Designing a minibinder against a PqiC family protein

Our target is a PqiC family protein from an unclassified Luteibacter, or possibly one domain of it. The site is made mostly of beta strands and loops, with hydrophobic side chains set among several arginines.

The target sequence is: MIRIERLTCVGALGLMVGACASAPVHYYTLLGTAPPTRSHMASQLWLDVGPVGVPSDLDQQAMVVRQSPTRVDVLDSEKWASPLGEEVRSAVSAQISSRLGAPDVHGLAVADGQPGVRVSIQLRRFEAWLGSRVLLRADWILTFVRDGRRDWVMCGGQFETTATDTYPGLVHAGQQVVAQMADRIADRIADVELHGNVGTVPCNGGGRTHDSSVQ

Our starting binder, 64 residues long, is: SKFIFRFEANGGDFAYVVRPKKGNEDKIEDILIDFMRKRDPDDDDDDDEDEAEFEELQRKLKKV

Computed backbone of the complex, before any changes:
């Protein structure tokens, strides 16, 4: 009686343990493996891509997929390899550094007198529509450091690309919109370096300007 | 002049250039970053609301 009950309990517990095994978790990165377009620029600037701000609804490791204007799915088994802000920071750093030929010195001391640029990004929307598109909306500040002075440029933009109806395809589209944003930032940095000042050029060239001066 | 401000209100795209006179750069940077972190872009791209946000930013910067 006791041995039969023990064997039955062990068998039942063994089955329940097997039934409780979690599904495999897939981890994704926004940092691609393909080399970025090779740049012939040899910038004299240091680059500092700071921490990327993330909206609170995306401040989690699970991937968030939009199903409709009113519904999102927070995926149990599809996750970012790092917090989303760091995934974006790493991808942006790699893209800008390669495009400009400028090292990212984030977290390192920089000698006085060396000109550089700090990039501060705030994500606003990062919407993943399975089988449709990925949409990225962000604002950023570029802090240009030169000759003991700082100049600031504040920009915003929206980026999108089509996506397949698979999670790897969705992540690939995510890599593309982050690269588009990074290229927009790199283009502005290159333009400022070419002209020697922050200038009057719009962030994307397409909008109306409202100029407010104290003079 | 102390600052040069530029603002584009065009469905979410904008530019705002700040060129201070010497001094107060740390305080100016703190104001700009705080503005960016607290900005609410999700009002159906209403240009009037964006302009009001940048006017408030401009008022804060003029006090520096």
């Amino acid at each position: 009686m006791i041995r039969i009950e023990r064997l039955t309990c062990v068998g039942a517990l063994g089955l329940m343990v097997g039934a409780c095994a979690s599904a495999p978790v897939h981890y994704y990165t926004l940092l691609g493996t393909a080399p970025p377009t090779r740049s012939h620029m040899a910038s004299q600037l240091w680059l500092d891509v700071g921490p990327v701000g993330v909206p609170s609804d995306l401040d989690q490791q699970a991937m968030v997929v939009r199903q409709s204007p009113t519904r999102v799915d927070v995926l149990d088994s599809e996750k970012w390899a790092s917090p989303l802000g760091e995934e974006v920071r790493s991808a942006v750093s790699a893209q800008i550094s390669s495009r400009l030929g400028a090292p990212d010195v984030h977290g390192l001391a920089v000698a006085d007198g060396q000109p550089g640029v700090r990039v501060s990004i705030q994500l606003r929307r990062f919407e993943a529509w399975l089988g449709s598109r990925v949409l990225l909306r962000a604002d950023w500040i570029l802090t240009f450091v030169r000759d003991g002075r700082r100049d600031w440029v504040m920009c915003g933009g929206q980026f999108e690309t089509t996506a397949t109806d698979t999670y790897p395809g969705l992540v690939h589209a995510g890599q593309q919109v982050v690269a588009q944003m990074a290229d927009r930032i790199a283009d502005r940095i290159a333009d400022v370096e070419l002209h020697g000042n922050v200038g009057t050029v719009p962030c994307n060239g397409g909008g109306r300007t409202h100029d407010s001066s104290v003079q | 002049s102390k600052f040069i401000f530029r603002f584009e209100a065009n469905g979410g795209d904008f530019a705002y250039v700040v060129r201070p006179k010497k001094g107060n750069e740390d305080k100016i940077e703190d104001i700009l970053i705080d503005f960016m972190r607290k900005r609410d872009p999700d009002d159906d791209d209403d240009d009037d609301e964006d302009e009001a946000e940048f006017e408030e930013l401009q008022r804060k910067l003029k006090k520096v």

All structures and effects on binding here are computed, so take them as presumably reasonable guesses rather than measurements.

The binder begins with two strands, followed by a helix, an acidic loop and a second helix. Each variant is made from the best design so far, the baseline, and its replacements carry forward only if it improves on that design.

Consider Ala9 to Val, in the first strand, with Gln58 to Met, in the second helix. The old residues only graze target Arg208 and Ser212, respectively. Relative to the baseline, predicted affinity is neither clearly raised nor lowered. Neither new residue makes a lasting contact, and the binder shifts, trading first-strand contacts for hydrogen bonds from its Arg37. These may roughly cancel.

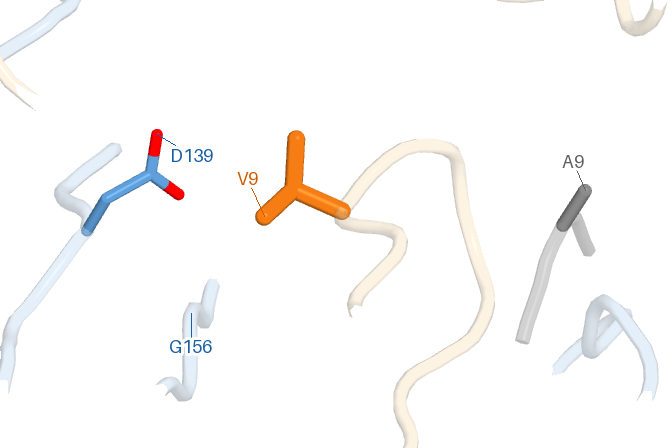
Ala9 to Val near target Asp139 and Gly156, with the old binder laid onto the new pose, the old side chain gray, the new one orange and target residues blue. Dashes in these pictures mark polar contacts in a single prediction; the text follows the consensus of the predictions, so the two can differ.

Next come Arg6 to Glu and Leu32 to Gly. Arg6, in the first strand, forms a salt bridge with target Asp211, while Leu32, in the first helix, rests against target Trp152 and Met154. With these in place, predicted binding is far weaker, and no reliable pose emerges. Glutamate could repel the aspartate, and glycine could cost both hydrophobic contact and helix stability.

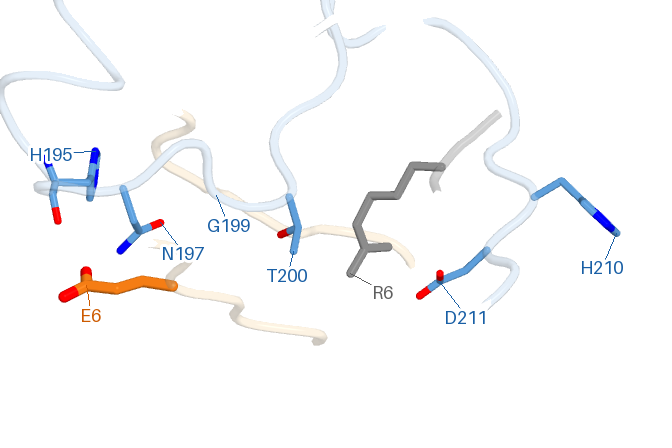
Arg6 to Glu, laid onto the earlier pose, near target His210 and Asp211.

Now take Gly12 to Ser and Ala15 to Leu. Gly12, in the turn between the strands, skims target Arg137, Gly156 and Gly157, and Ala15, in the second strand, touches target Cys203. This sequence is predicted to bind about as tightly as the baseline. The pose moves, with Ser12 hydrogen bonding to target Arg208 and the Leu15 backbone pairing with target His210. The binder's first strand now meets target Trp152, apparently a different but comparable arrangement.

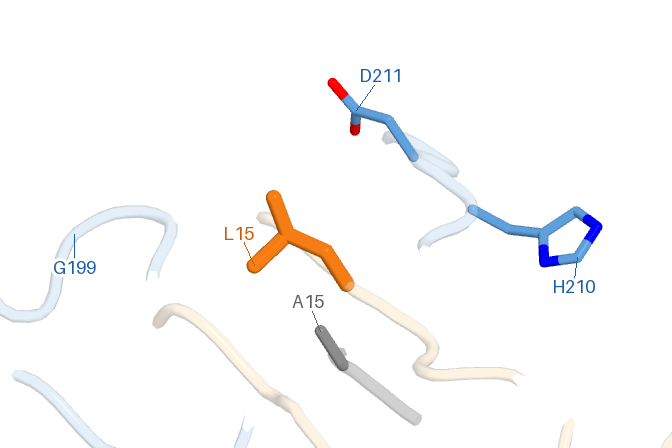
Ala15 to Leu near target Gly199, His210 and Asp211, with the old binder laid onto the new pose.

Glu29 to Met changes a first-helix residue that forms salt bridges with target Arg118 and Arg150 and leans on Trp152. It comes with Gln58 to Arg, at the fringe near target Ser212. Together they make predicted binding far weaker, leaving the binder's placement uncertain. A plausible reason is that removing an acid and adding a base suits this arginine-rich surface poorly.

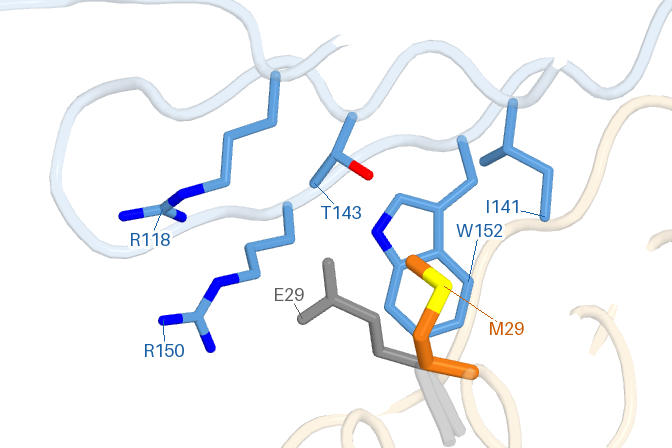
Glu29 to Met beside target Arg118, Arg150 and Trp152.

Consider Arg19 to Phe with Leu57 to Ala. Arg19, in the second strand, lies against target Val198, and Leu57, in the second helix, brushes target Met154. Predicted affinity is lowered. There is no dependable pose to inspect, so the contacts cannot tell us why.

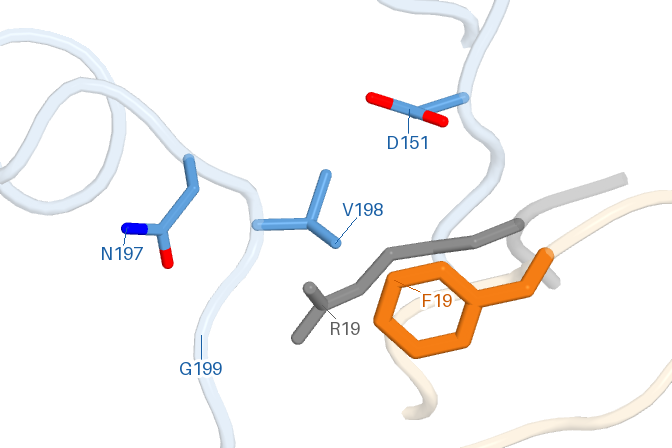
Arg19 to Phe, laid onto the earlier pose, near target Asp151 and Val198.

Two loop replacements follow, Gly11 to Gln and Pro41 to Asp. Gly11 just reaches target Arg137, and Pro41 sits against target Arg124. With these in place, predicted binding is stronger, and both enter the baseline. Asp41 keeps the Arg124 contact and adds a salt bridge to target Arg137, while Gln11 finds no regular partner. Elsewhere, binder Lys2 pairs its backbone with target Val214. An acid between two arginines is a likely contributor, though we cannot separate the replacements.

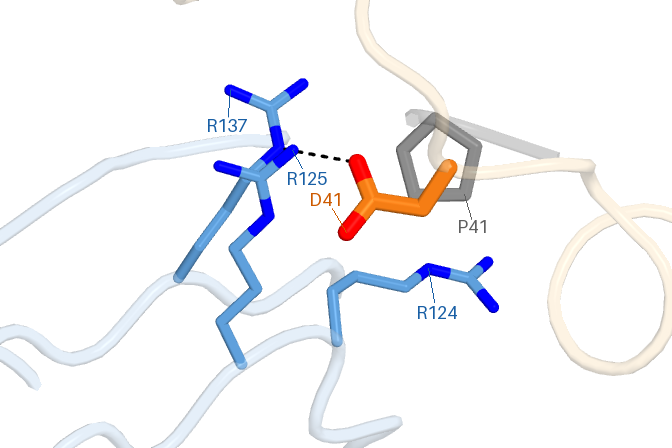
Pro41 to Asp with target Arg124, Arg125 and Arg137.

On that design we try Ala15 to Thr and Ile33 to Phe. Ala15 touches target Cys203, and Ile33, in the first helix, touches target Ile141. This sequence is predicted to bind more tightly and becomes the baseline. Thr15 contacts target Pro202 and Cys203 and hydrogen bonds to the latter's backbone, while Phe33 spans target Ser120 and Ile141. The small hydroxyl-bearing side chain and the broader ring may together outweigh the loss of some polar contacts elsewhere.

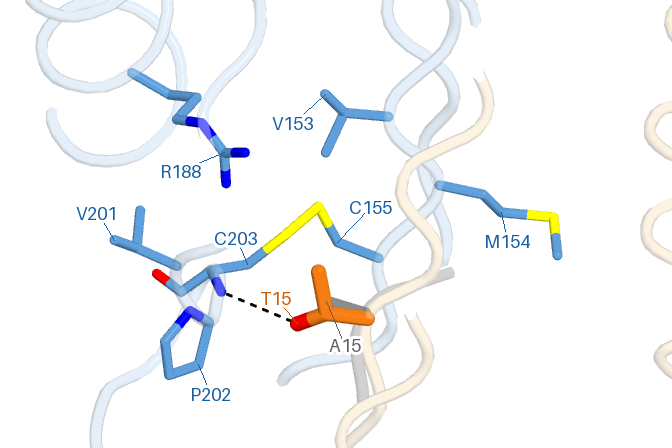
Ala15 to Thr among target residues including Cys155, Pro202 and Cys203.

Consider Arg6 to His with Asp13 to Glu. Arg6 now pairs backbones with target His210, and Asp13, in the second strand, forms a salt bridge with target Arg137. Computed affinity stays about level, so the baseline stands. His6 touches target Thr200 instead, and the longer Glu13 reaches target Arg184 and the backbone of Gln158. These gains seem to be offset by contacts lost along the binder's first strand.

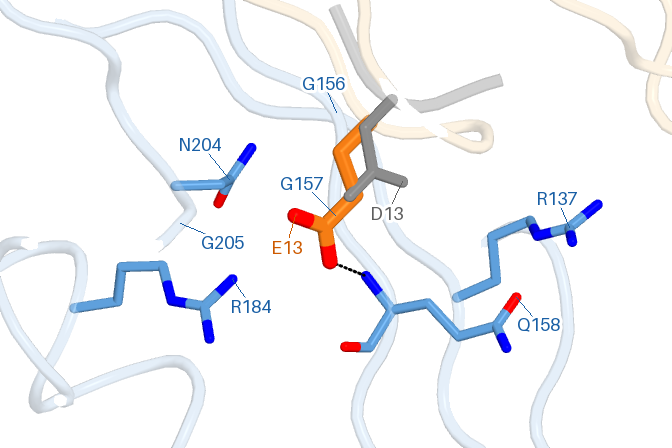
Asp13 to Glu near target Arg137, Gln158, Arg184 and Asn204.

Val18 to Pro alters a second-strand residue that meets target Trp152 through both side chain and backbone. Its companion, Glu51 to Gln, alters a second-helix residue with no persistent contact. The pair makes modelled binding far weaker. Neither new residue holds the target, and the pose shifts. Proline has no amide hydrogen to donate and fits strands poorly, so it probably disrupts the pairing.

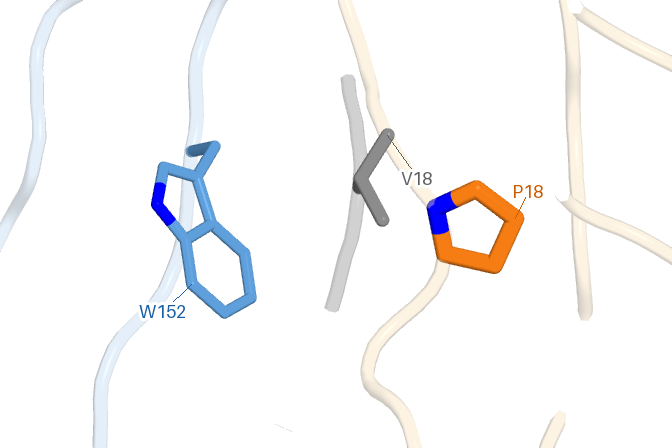
Val18 to Pro with target Trp152.

Next are Gly12 to Val and Glu53 to Leu. The Gly12 backbone hydrogen bonds to target Arg137, while Glu53, in the second helix, is off the interface. With these in place, binding is expected to be stronger, and both carry forward. Val12 lies against target Arg137 and pairs backbones with Gly157, and binder Phe7 moves onto target Gly206 through Arg208. Valine may stiffen the turn while adding surface. Leu53 stays clear of the target, though it could help indirectly.

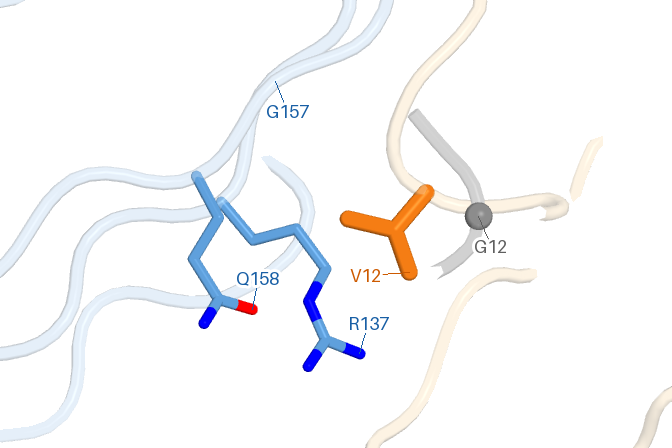
Gly12 to Val with target Arg137, Gly157 and Gln158.

Now take Tyr16 to Leu and Ala52 to Lys. Tyr16, in the middle of the second strand, rests on target Met154 and pairs with its backbone, whereas Ala52, in the second helix, has no stable contact. This sequence is predicted to bind far more loosely. The binder adopts a different pose, with neither new residue engaged. Perhaps the aromatic ring supports the strand in a way leucine cannot.

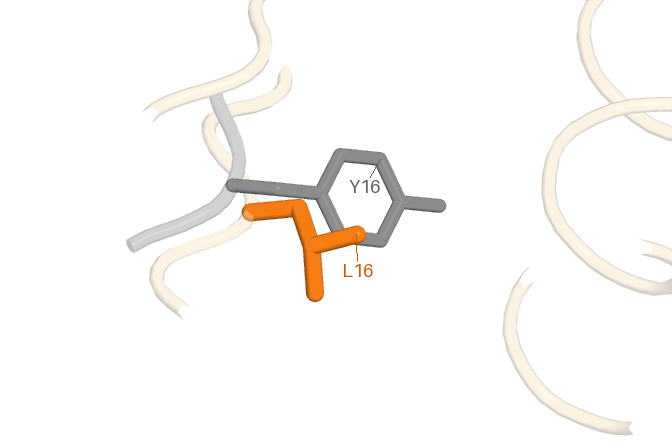
Tyr16 to Leu, with the old binder laid onto the new pose and no target residue near enough to draw.

In the acidic loop we have Asp43 to Glu and Asp46 to Leu. Asp43 sits near the like charge of target Glu127, and Asp46 has no consistent partner. These replacements make predicted binding far weaker. Neither new residue keeps hold of the target, and the binder shifts, losing contacts at its N terminus. The local contacts do not explain so large an effect.

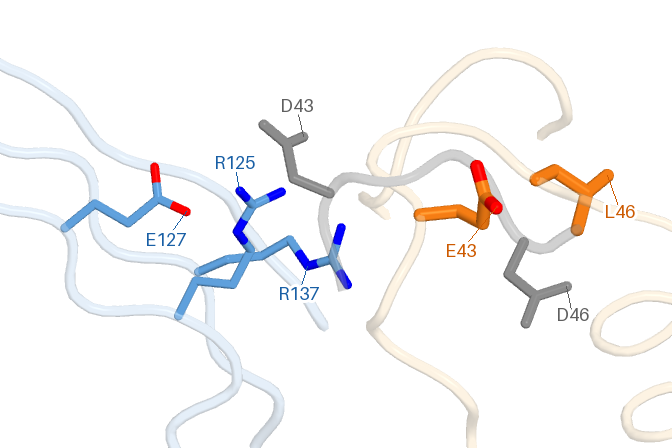
Asp43 to Glu and Asp46 to Leu with target Arg125, Glu127 and Arg137.

Consider Glu25 to Leu with Arg39 to Tyr. Glu25, in the first helix, forms a salt bridge with target Arg150, and Arg39, just beyond that helix, forms one with target Asp139. Predicted affinity is sharply lowered. In a shifted pose, Leu25 touches target Arg118 and Trp152, and Tyr39 hydrogen bonds to target Arg208. The lost charge pairs may have positioned the two ends of the helix.

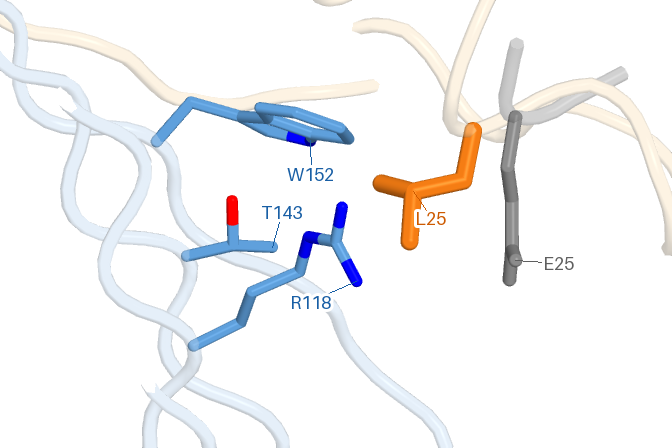
Glu25 to Leu near target Arg118, Thr143 and Trp152, with the old binder laid onto the new pose.

Another variant combines Arg19 to His and Leu57 to Gln. Arg19 now contacts target Asp151 and Val198, and Leu57 still grazes target Met154. With these in place, computed binding is much weaker. His19 keeps the Val198 contact and hydrogen bonds to Asp151, and Gln57 remains marginal, but the binder's first strand loses contacts. Leucine may support the binder's own fold, although the cause is unresolved.

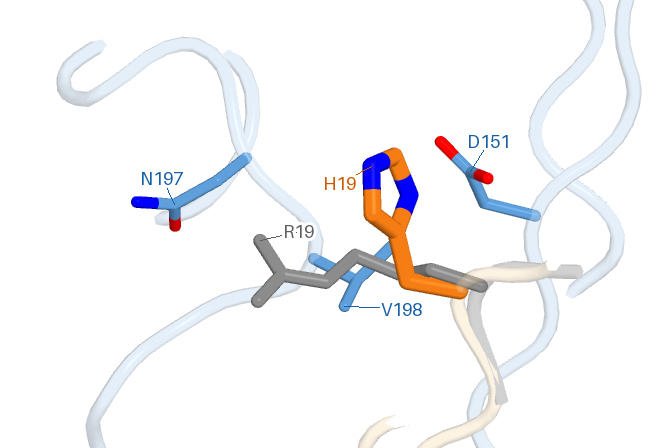
Arg19 to His with target Asp151, Asn197 and Val198.

Now take Thr15 to Trp and Leu57 to Ile. Thr15 has its hydrogen bond to target Cys203, and Leu57 its light touch on target Met154. This sequence is predicted to bind much more loosely. Ile57 stays peripheral, while Trp15 extends to target Cys155, Thr200 and Thr209 but lacks the hydrogen bond. Its bulk may displace the binder's first strand, which loses some pairing, though Ile57 could share the blame.

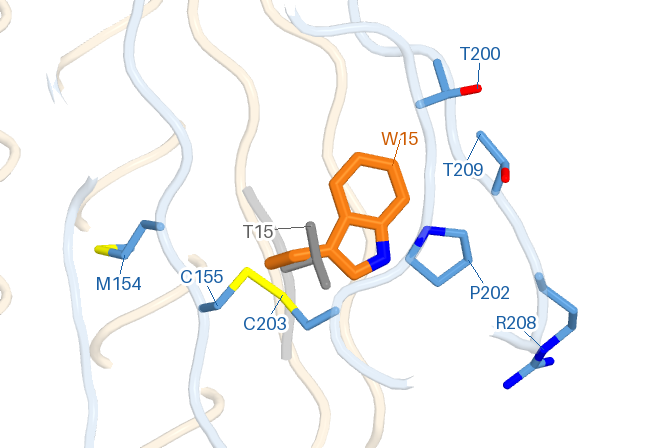
Thr15 to Trp among target Cys155, Thr200, Pro202, Cys203 and Thr209.

Glu8 to Arg changes a first-strand residue that now only skims target Arg208, and Leu61 to Met changes one with no settled contact. Together they make predicted binding far weaker. Arg8 finds no partner, Met61 just reaches target Val214, and binder Arg6 loses its pairing with target His210. Repulsion between the new arginine and target Arg208 is one possible cause.

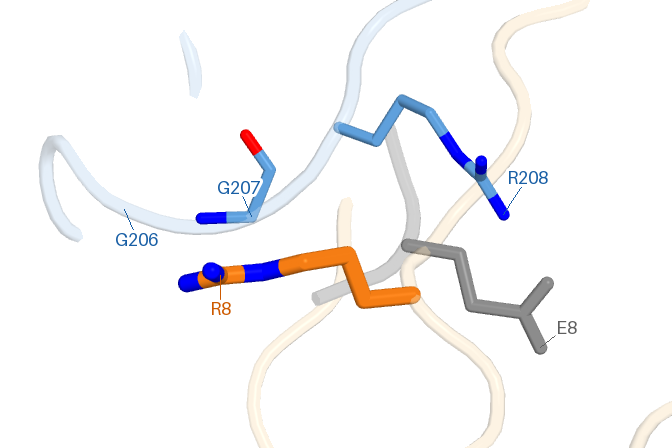
Glu8 to Arg with target Gly206, Gly207 and Arg208.

The best design overall therefore carries Gly11 to Gln, Gly12 to Val, Ala15 to Thr, Ile33 to Phe, Pro41 to Asp and Glu53 to Leu. It is predicted to bind far better than the start, with a confidently modelled interface.

Its sequence is: SKFIFRFEANQVDFTYVVRPKKGNEDKIEDILFDFMRKRDDDDDDDDDEDEALFEELQRKLKKV

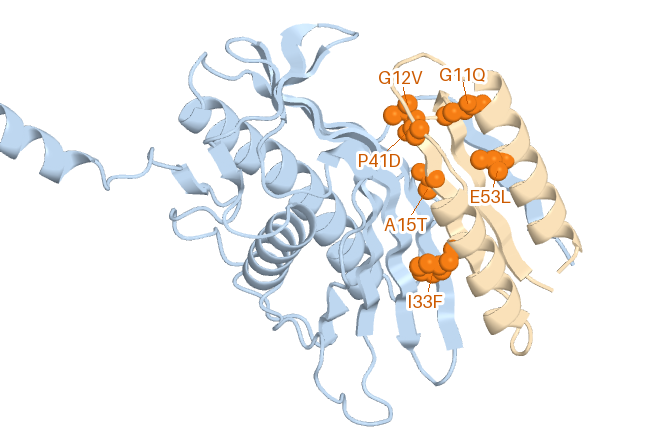
The whole final complex, with the target pale blue, the binder pale orange and side chains that differ from the start as orange spheres.

So what does this target want? The predictions favor backbone pairing along two strands: binder Lys2, Ile4 and Arg6 with target Val214, Ser212 and His210, and binder Phe14, Tyr16 and Val18 with target Gly156, Met154 and Trp152. They also favor a hydrophobic helix face, with binder Ile28, Leu32, Phe33, Phe35 and Met36 covering target Trp152, Met154 and Ile141.

Around that core, they favor acids at binder positions 25, 26 and 29 for target Arg150, an acid at binder position 41 for target Arg137, and binder Arg39 for target Asp139. In the binder's turn and second strand, valine appears to suit position 12, and a small hydrogen-bonding side chain position 15.

Because every replacement came with a partner, the cautions are tentative. The predictions argue against giving the binder proline at 18, glycine at 32, tryptophan at 15, leucine at 16 or arginine at 8, and against removing the salt bridges around its first helix. They also favor leaving its Arg19, Leu57, Asp43 and Asp46 alone, since even residues with little direct contact may help hold the interface together.